Target, a histidine phosphatase family protein from a Planctomycetota bacterium: MPTIYLIRHAEPLPPHIWDGSDADRPLSQRGLQQARWMGEHLRRLRVSDFRTASHLRCRQTAEAIADALGMQPTIDPQLHISQSFLIPEVQGTMVWVAHSNNIPGAIHQLGVPGYRCGHASAWKLDFAPDGKLVQSTYIEPEVSP

Starting minibinder: QPEVFELDSIDASKEEVEKQIENHIQLAKSLGTGVKTSSKYYEKNGKSFKEVDVSFTDKNGKEIILRQLFILR

Folding the sequences together gives this model.
């Protein structure tokens, strides 16, 4: 069954306390735990398409998932925080790490009325062979506050 | 009682702020009714911030706030 996971990056350090470039604002300790949880959740998937946005918080989230999958992501500029993206015709199992600024809009294009998009959350979208959306599932990491 | 969803913070020019707010307004209009925006400005640790709320009422009558913090350039 064709499937895509749209994953928001895990919890970053608060912007008020980060003195570097915003693009380089890293995950918090809790964010690292969230990313590892998501990697464990996905570890048995045979992933054919693995992508991430370029901000460090996305790359760190994707790296934890990469460790679990044994597969490296590619950086896709369309997933950048300043971009809107469309979900393509899904084939195999796809995993995309992006932002709360663009994931809800992308799923809305498929008629999914979700606006929930927590840190290291995933929208799992399952498709029929003819490309019709069959099921949408919202997954949150089980990590202590 | 509103449910607040914290969107990703981003450093942004004035133009980038306007584009992001407009995108959130369009999303809110697609998800519900009664779309409103509000913002506040503040400074902390030598940085300027703009906090923007885009609110709407969802299909179940729940008030939703999409909140984004901009680090102003």
């Amino acid at each position: 069954m064709p499937t895509i996971y749209l994953i928001r990056h895990a919890e970053p350090l608060p912007p008020h306390i980060w003195d570097g470039s915003d693009a380089d604002r890293p995950l918090s300790q809790r964010g690292l735990q969230q990313a590892r949880w998501m990697g464990e959740h996905l570890r048995r998937l045979r992933v054919s398409d693995f992508r991430t946005a370029s901000h460090l918080r996305c790359r760190q989230t994707a790296e934890a998932i990469a460790d679990a999958l044994g597969m490296q992501p590619t950086i896709d500029p369309q997933l950048h925080i300043s971009q809107s993206f469309l979900i393509p015709e899904v084939q195999g199992t796809m995993v995309w790490v992006a932002h709360s600024n663009n994931i809800p809009g992308a799923i809305h294009q498929l008629g999914v009325p979700g606006y929930r998009c927590g840190h290291a959350s995933a929208w799992k979208l399952d498709f029929a062979p003819d490309g019709k959306l069959v099921q949408s599932t919202y997954i949150e990491p089980e990590v202590s506050p | 009682q509103p449910e607040v969803f914290e969107l990703d913070s981003i450093d942004a020019s004035k133009e980038e702020v306007e584009k992001q707010i407009e995108n959130h307004i369009q999303l809110a209009k697609s998800l519900g009714t009664g779309v409103k925006t509000s913002s506040k400005y503040y400074e902390k640790n030598g940085k300027s911030f703009k906090e923007v709320d885009v609110s709407f009422t969802d299909k179940n009558g729940k008030e939703i706030i999409l909140r984004q913090l901009f680090i102003l350039r």

All structures and binding effects described here are computed predictions, not measurements.

## Round 1: F49H

The binder's Phe49, on strand 4, rests against target His16. What does F49H do?

Result: Predicted affinity decreases sharply, and the starting design remains the running best. His49 makes no lasting target contact, and the binder's Tyr42 loses its hydrogen bond to target His16. A smaller, more polar ring probably covers this spot less well.

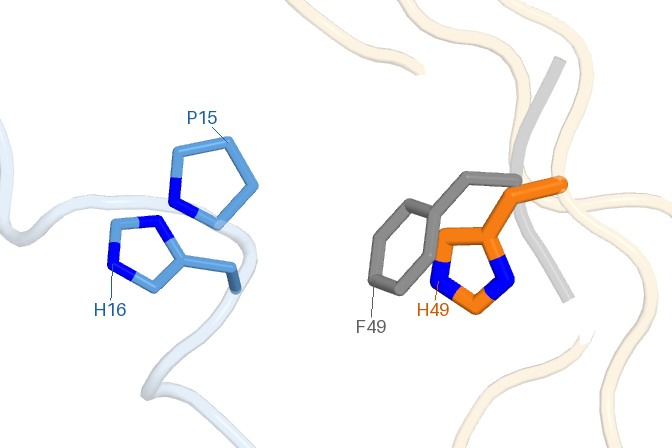
F49H near target Pro15 and His16, with the old side chain gray, the new one orange and target residues blue. Only one of the repeated predictions is pictured each time, with dashes for its possible hydrogen bonds; only those that persist from model to model count as bonds in the text.

## Round 2: Q20H

Gln20, in the binder's first helix, hydrogen-bonds to target Asn101 and the backbone of target Ile81. How does Q20H fare?

Result: It ranks lower and is dropped. His20 makes neither bond and only grazes target Ser82. A rigid ring may be unable to reach partners that the flexible amide could.

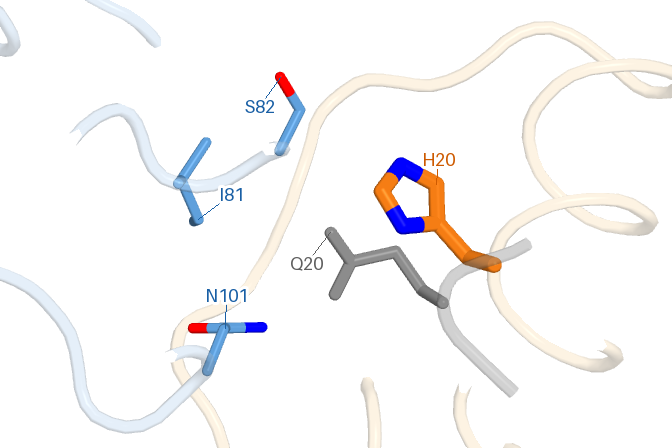
Q20H with target Ile81, Ser82 and Asn101.

## Round 3: N23R/L27S

In the same helix, Asn23 brushes target Ser84, while Leu27 lies against target Pro104 and His108. What follows from N23R/L27S?

Result: The pair is predicted to be damaging and is not kept. Arg23 still only brushes Ser84, Ser27 loses touch with the target, and the binder's Gln20 gives up both hydrogen bonds. Lost hydrophobic packing is a plausible cause, though neither substitution is tested alone.

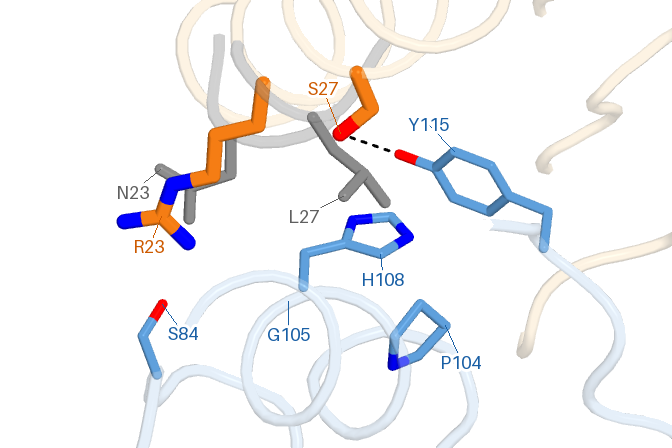
N23R/L27S with target Ser84, Pro104, Gly105, His108 and Tyr115.

## Round 4: L66F

Leu66, on binder strand 5, has no consistent contact with the target. What happens with L66F?

Result: Predicted affinity increases, making this the running best. Phe66 packs against target Tyr115, and the binder's Phe49 now also meets target Pro15. The larger aromatic side chain probably spans a gap that leucine leaves open.

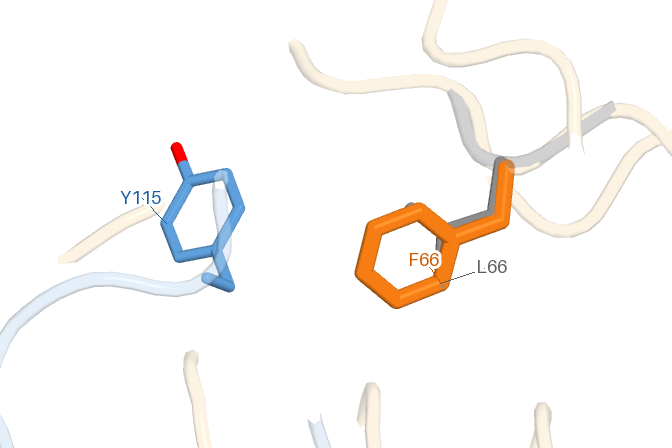
L66F beside target Tyr115.

## Round 5: D8E

The binder's loop residue Asp8 forms a salt bridge with target Arg8 and hydrogen bonds with target His9, His99, Ser100 and Asn101. What is the effect of D8E, which adds one carbon?

Result: The design ranks lower, so Asp8 stays. Glu8 retains most partners and adds a salt bridge to target Arg57, but loses backbone hydrogen bonds involving Ser100 and Asn101. This polar pocket seems to suit the shorter acid, with geometry mattering more than an extra charge pair.

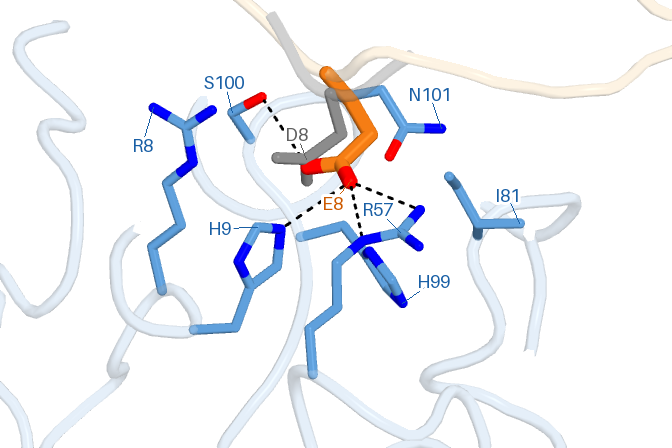
D8E among target Arg8, His9, Arg57, Ile81, His99, Ser100 and Asn101.

## Round 6: F49L/I64Q

The binder's Phe49 covers target Pro15 and His16, and Ile64, on strand 5, touches target Tyr115. How does F49L/I64Q compare?

Result: Predicted affinity decreases, and both substitutions are discarded. Leu49 scarcely reaches His16. Gln64 keeps the packing and hydrogen-bonds to Tyr115, but the binder's Asp58 loses its own bond to that tyrosine. Losing the ring at position 49 may be the cost, as in round 1, although the two effects cannot be separated.

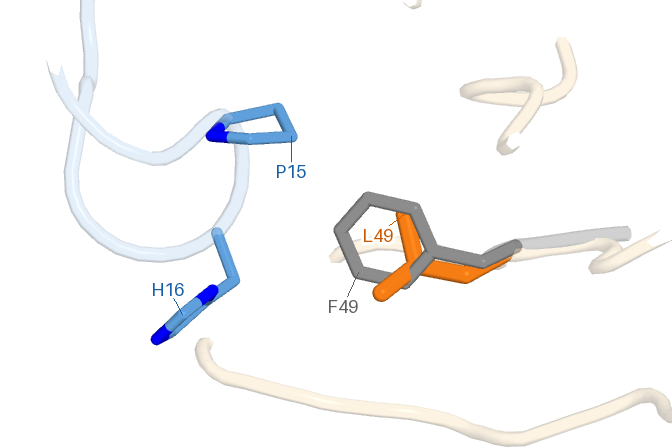
F49L near target Pro15 and His16.

## Round 7: S9V/I71V

The binder's loop residue Ser9 touches target Pro15 and bonds through its backbone to target Arg57. Ile71, on strand 5, sits against target Pro15 and Asp22. What comes of S9V/I71V?

Result: This design ranks far lower and is set aside. Val9 preserves serine's contacts and adds target Arg25, while the shorter Val71 no longer holds against the target. The lost packing could be responsible, but so could a branched side chain straining the loop.

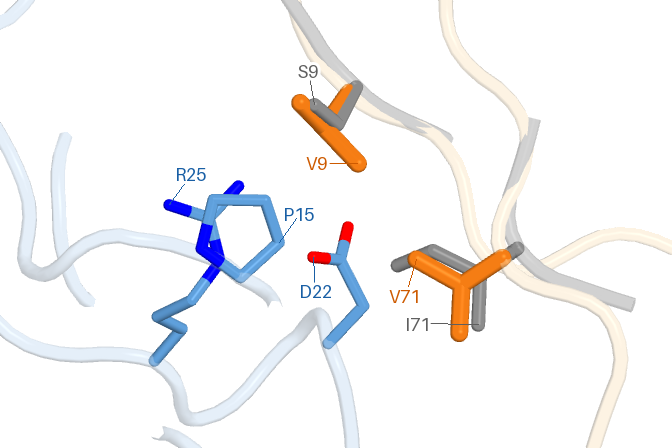
S9V/I71V with target Pro15, Asp22 and Arg25.

## Round 8: F49I

With the binder's Phe49 still lying on target Pro15 and His16, what does F49I do?

Result: It is predicted to be highly damaging, so phenylalanine stays. Ile49 keeps neither contact. Taken with the histidine and leucine variants, this suggests that the site needs a large, flat, nonpolar ring, and that hydrophobicity alone is insufficient.

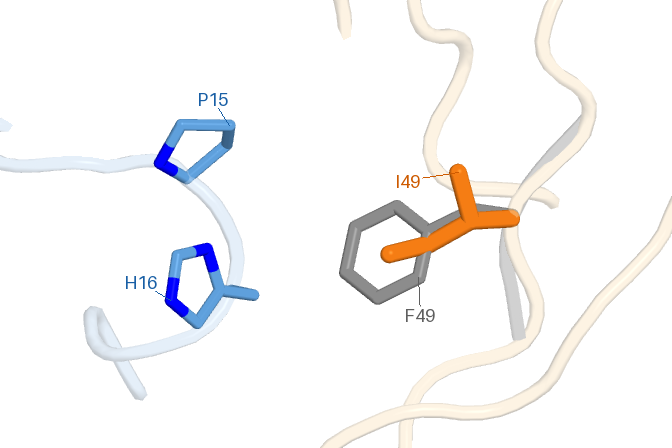
F49I near target Pro15 and His16.

## Round 9: L27Q/L69I

The binder's Leu27 contacts target Pro104 and His108, and Leu69, on strand 5, contacts target His16. Where does L27Q/L69I rank?

Result: It ranks far below the running best and is dropped. Gln27 just skims Pro104, and Ile69 comes away from His16. The binder's Gln20 and Ser30 also lose their hydrogen bonds to the target. Loosening two separate patches probably explains the decline, with each substitution's share unknown.

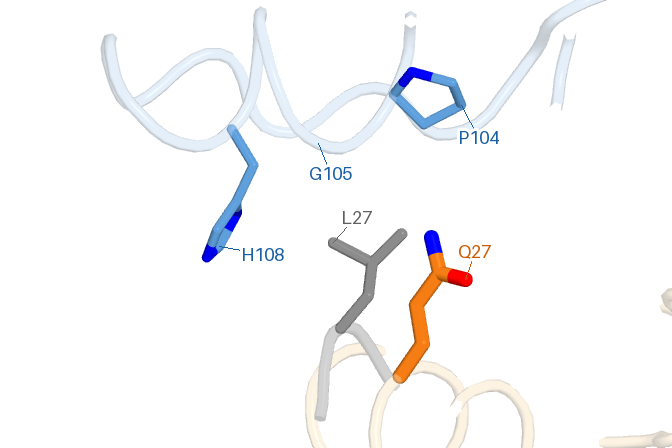
L27Q with target Pro104, Gly105 and His108.

## Round 10: L7V

Leu7, next to Asp8 in the binder's loop, leans on target Ser100. How does L7V change things?

Result: The substitution is predicted to be advantageous and joins L66F in the running best. Val7 packs against target Asn101 instead, and the binder's Glu6 trades a backbone hydrogen bond to target Arg8 for a salt bridge. A compact, branched side chain may seat the loop better.

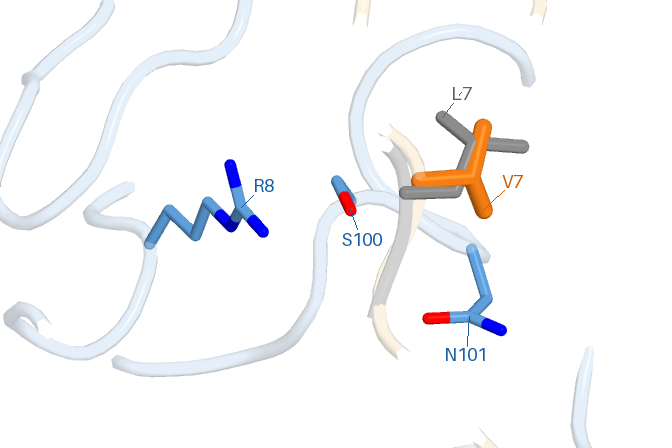
L7V with target Arg8, Ser100 and Asn101.

## Round 11: L31W

Leu31, in the binder's first helix, meets target Tyr115. What does the bulkier L31W do?

Result: It is predicted to be tolerated, with no clear gain, so Leu31 stays. Trp31 keeps the Tyr115 contact and reaches target Pro104. There appears to be room here, but the added contact brings no evident benefit.

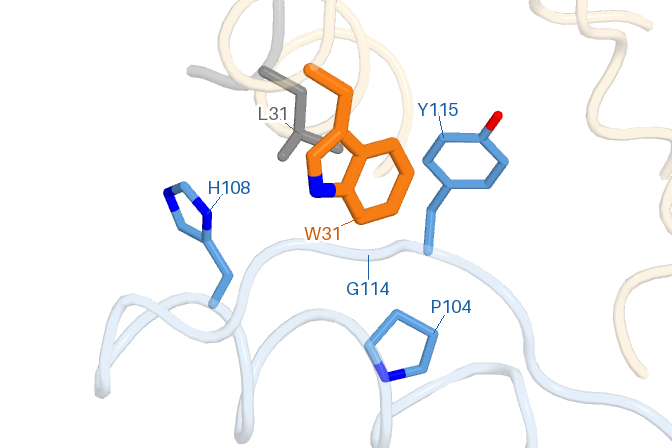
L31W with target Pro104, His108, Gly114 and Tyr115.

## Round 12: I10M/H24T

Ile10, on binder strand 2, rests on target Ile81, while the helix residue His24 grazes target Asn101. What is the outcome of I10M/H24T?

Result: Predicted affinity increases, and both substitutions enter the running best. Met10 still rests on Ile81, Thr24 has no persistent target contact, and hydrogen bonds from the binder's Asp8 to Asn101 and Gln20 to Ile81 disappear. The contacts do not explain the gain, and neither substitution can be credited alone.

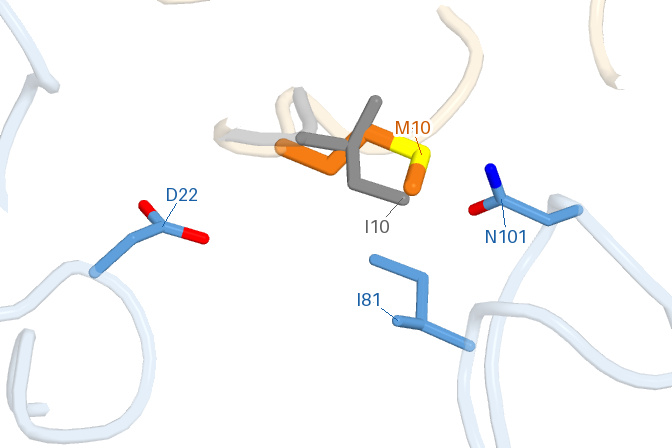
I10M with target Asp22, Ile81 and Asn101.

## Round 13: Y42Q

Tyr42, on binder strand 3, both packs against and hydrogen-bonds to target His16. How does Y42Q fare?

Result: The ranking is essentially unchanged, and Tyr42 is retained. Gln42 makes neither contact, so these interactions seem dispensable, perhaps because the binder's Phe49 and Lys44 still flank His16.

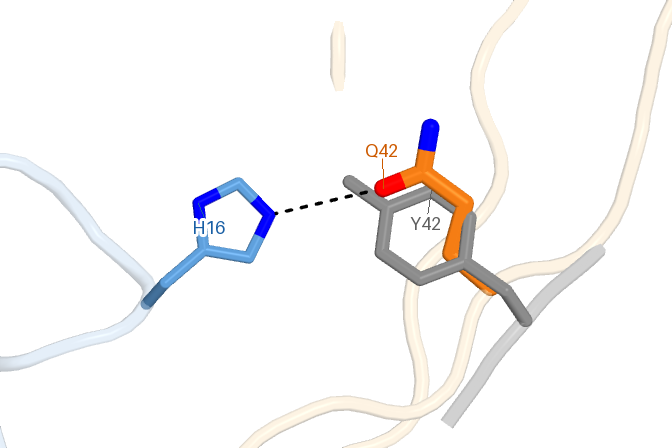
Y42Q beside target His16.

## Round 14: V7A

The binder's Val7 sits against target Asn101. What happens when V7A trims it?

Result: Predicted affinity decreases, so valine stays. Ala7 only brushes target Arg8, Ser100 and Asn101, and the binder's Glu6 loses its salt bridge. Position 7 seems to prefer an intermediate size, with leucine too long and alanine too small.

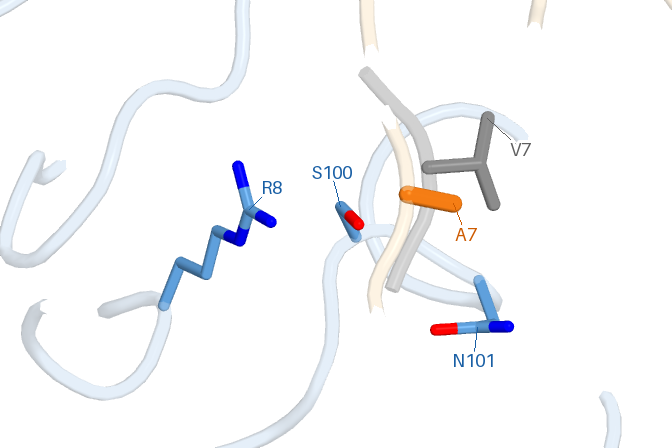
V7A with target Arg8, Ser100 and Asn101.

## Round 15: K19L

Lys19, in the binder's first helix, makes only glancing contact with target Ser82. What does K19L do?

Result: Predicted affinity holds about level, and the substitution is not adopted. Leu19 has no regular target contact, so this position probably contributes little to the interface.

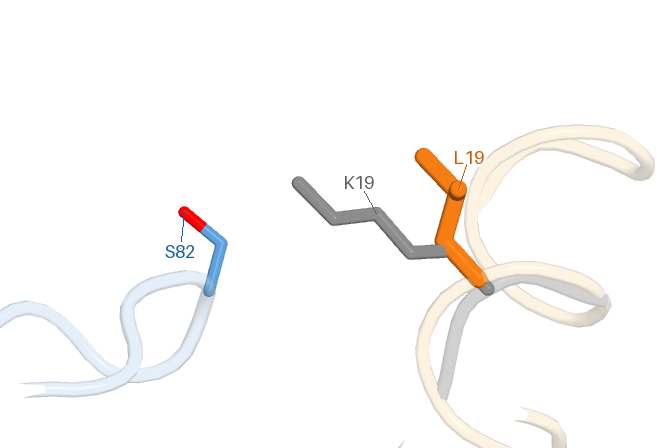
K19L near target Ser82.

## Round 16: S9D/L27Q

The binder's Ser9 bonds through its backbone to target Arg57, and Leu27 lies on target Pro104 and His108. How does S9D/L27Q compare?

Result: The pair is predicted to be severely damaging and is discarded. Asp9 keeps the backbone bond, touches target Pro15 and forms a salt bridge with target Arg25. Gln27 exchanges its packing for a hydrogen bond to His108. These polar gains may not make up for losing leucine's nonpolar surface, though Asp9 could carry its own cost.

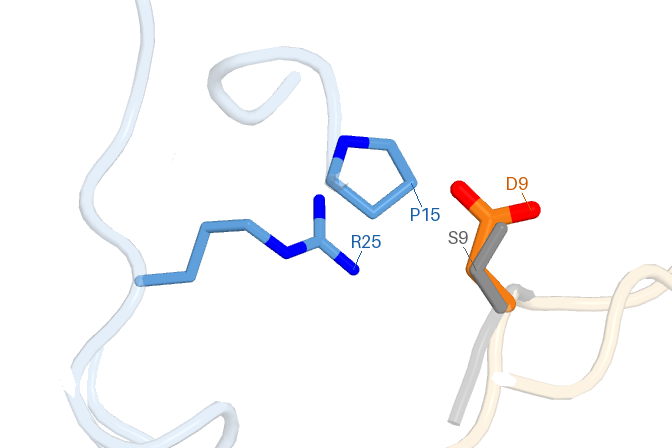
S9D with target Pro15 and Arg25.

## What the target favors

The best design overall comes from round 12, carries L7V/I10M/H24T/L66F and ranks far above the start, with a confidently predicted interface.

Final sequence: QPEVFEVDSMDASKEEVEKQIENTIQLAKSLGTGVKTSSKYYEKNGKSFKEVDVSFTDKNGKEIIFRQLFILR

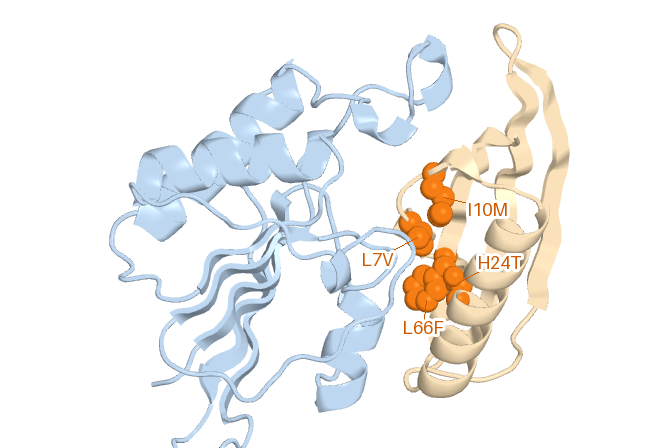
The final complex, with the target pale blue, the binder pale orange and side chains that differ from the start as orange spheres.

The predictions favor a short acid, Asp8, in the pocket formed by target Arg8, His9, His99 and Ser100, with a compact valine beside it at binder position 7. They also favor phenylalanine at binder position 49, against target His16, and at 66, against target Tyr115.

Evidence from paired substitutions is less direct. It supports leucine at binder position 27 against target Pro104 and His108, isoleucine at 71 against target Pro15 and Asp22, a small serine at 9, and Met10 together with Thr24. Binder positions 19, 31 and 42 each tolerate the one alternative tried.

The modelled outcomes argue against lengthening the binder's Asp8, shrinking Val7 to alanine, replacing Phe49, putting histidine at position 20 or making position 27 polar. An added salt bridge or hydrogen bond does not reliably raise predicted affinity, especially when close packing or backbone bonds are lost along the way.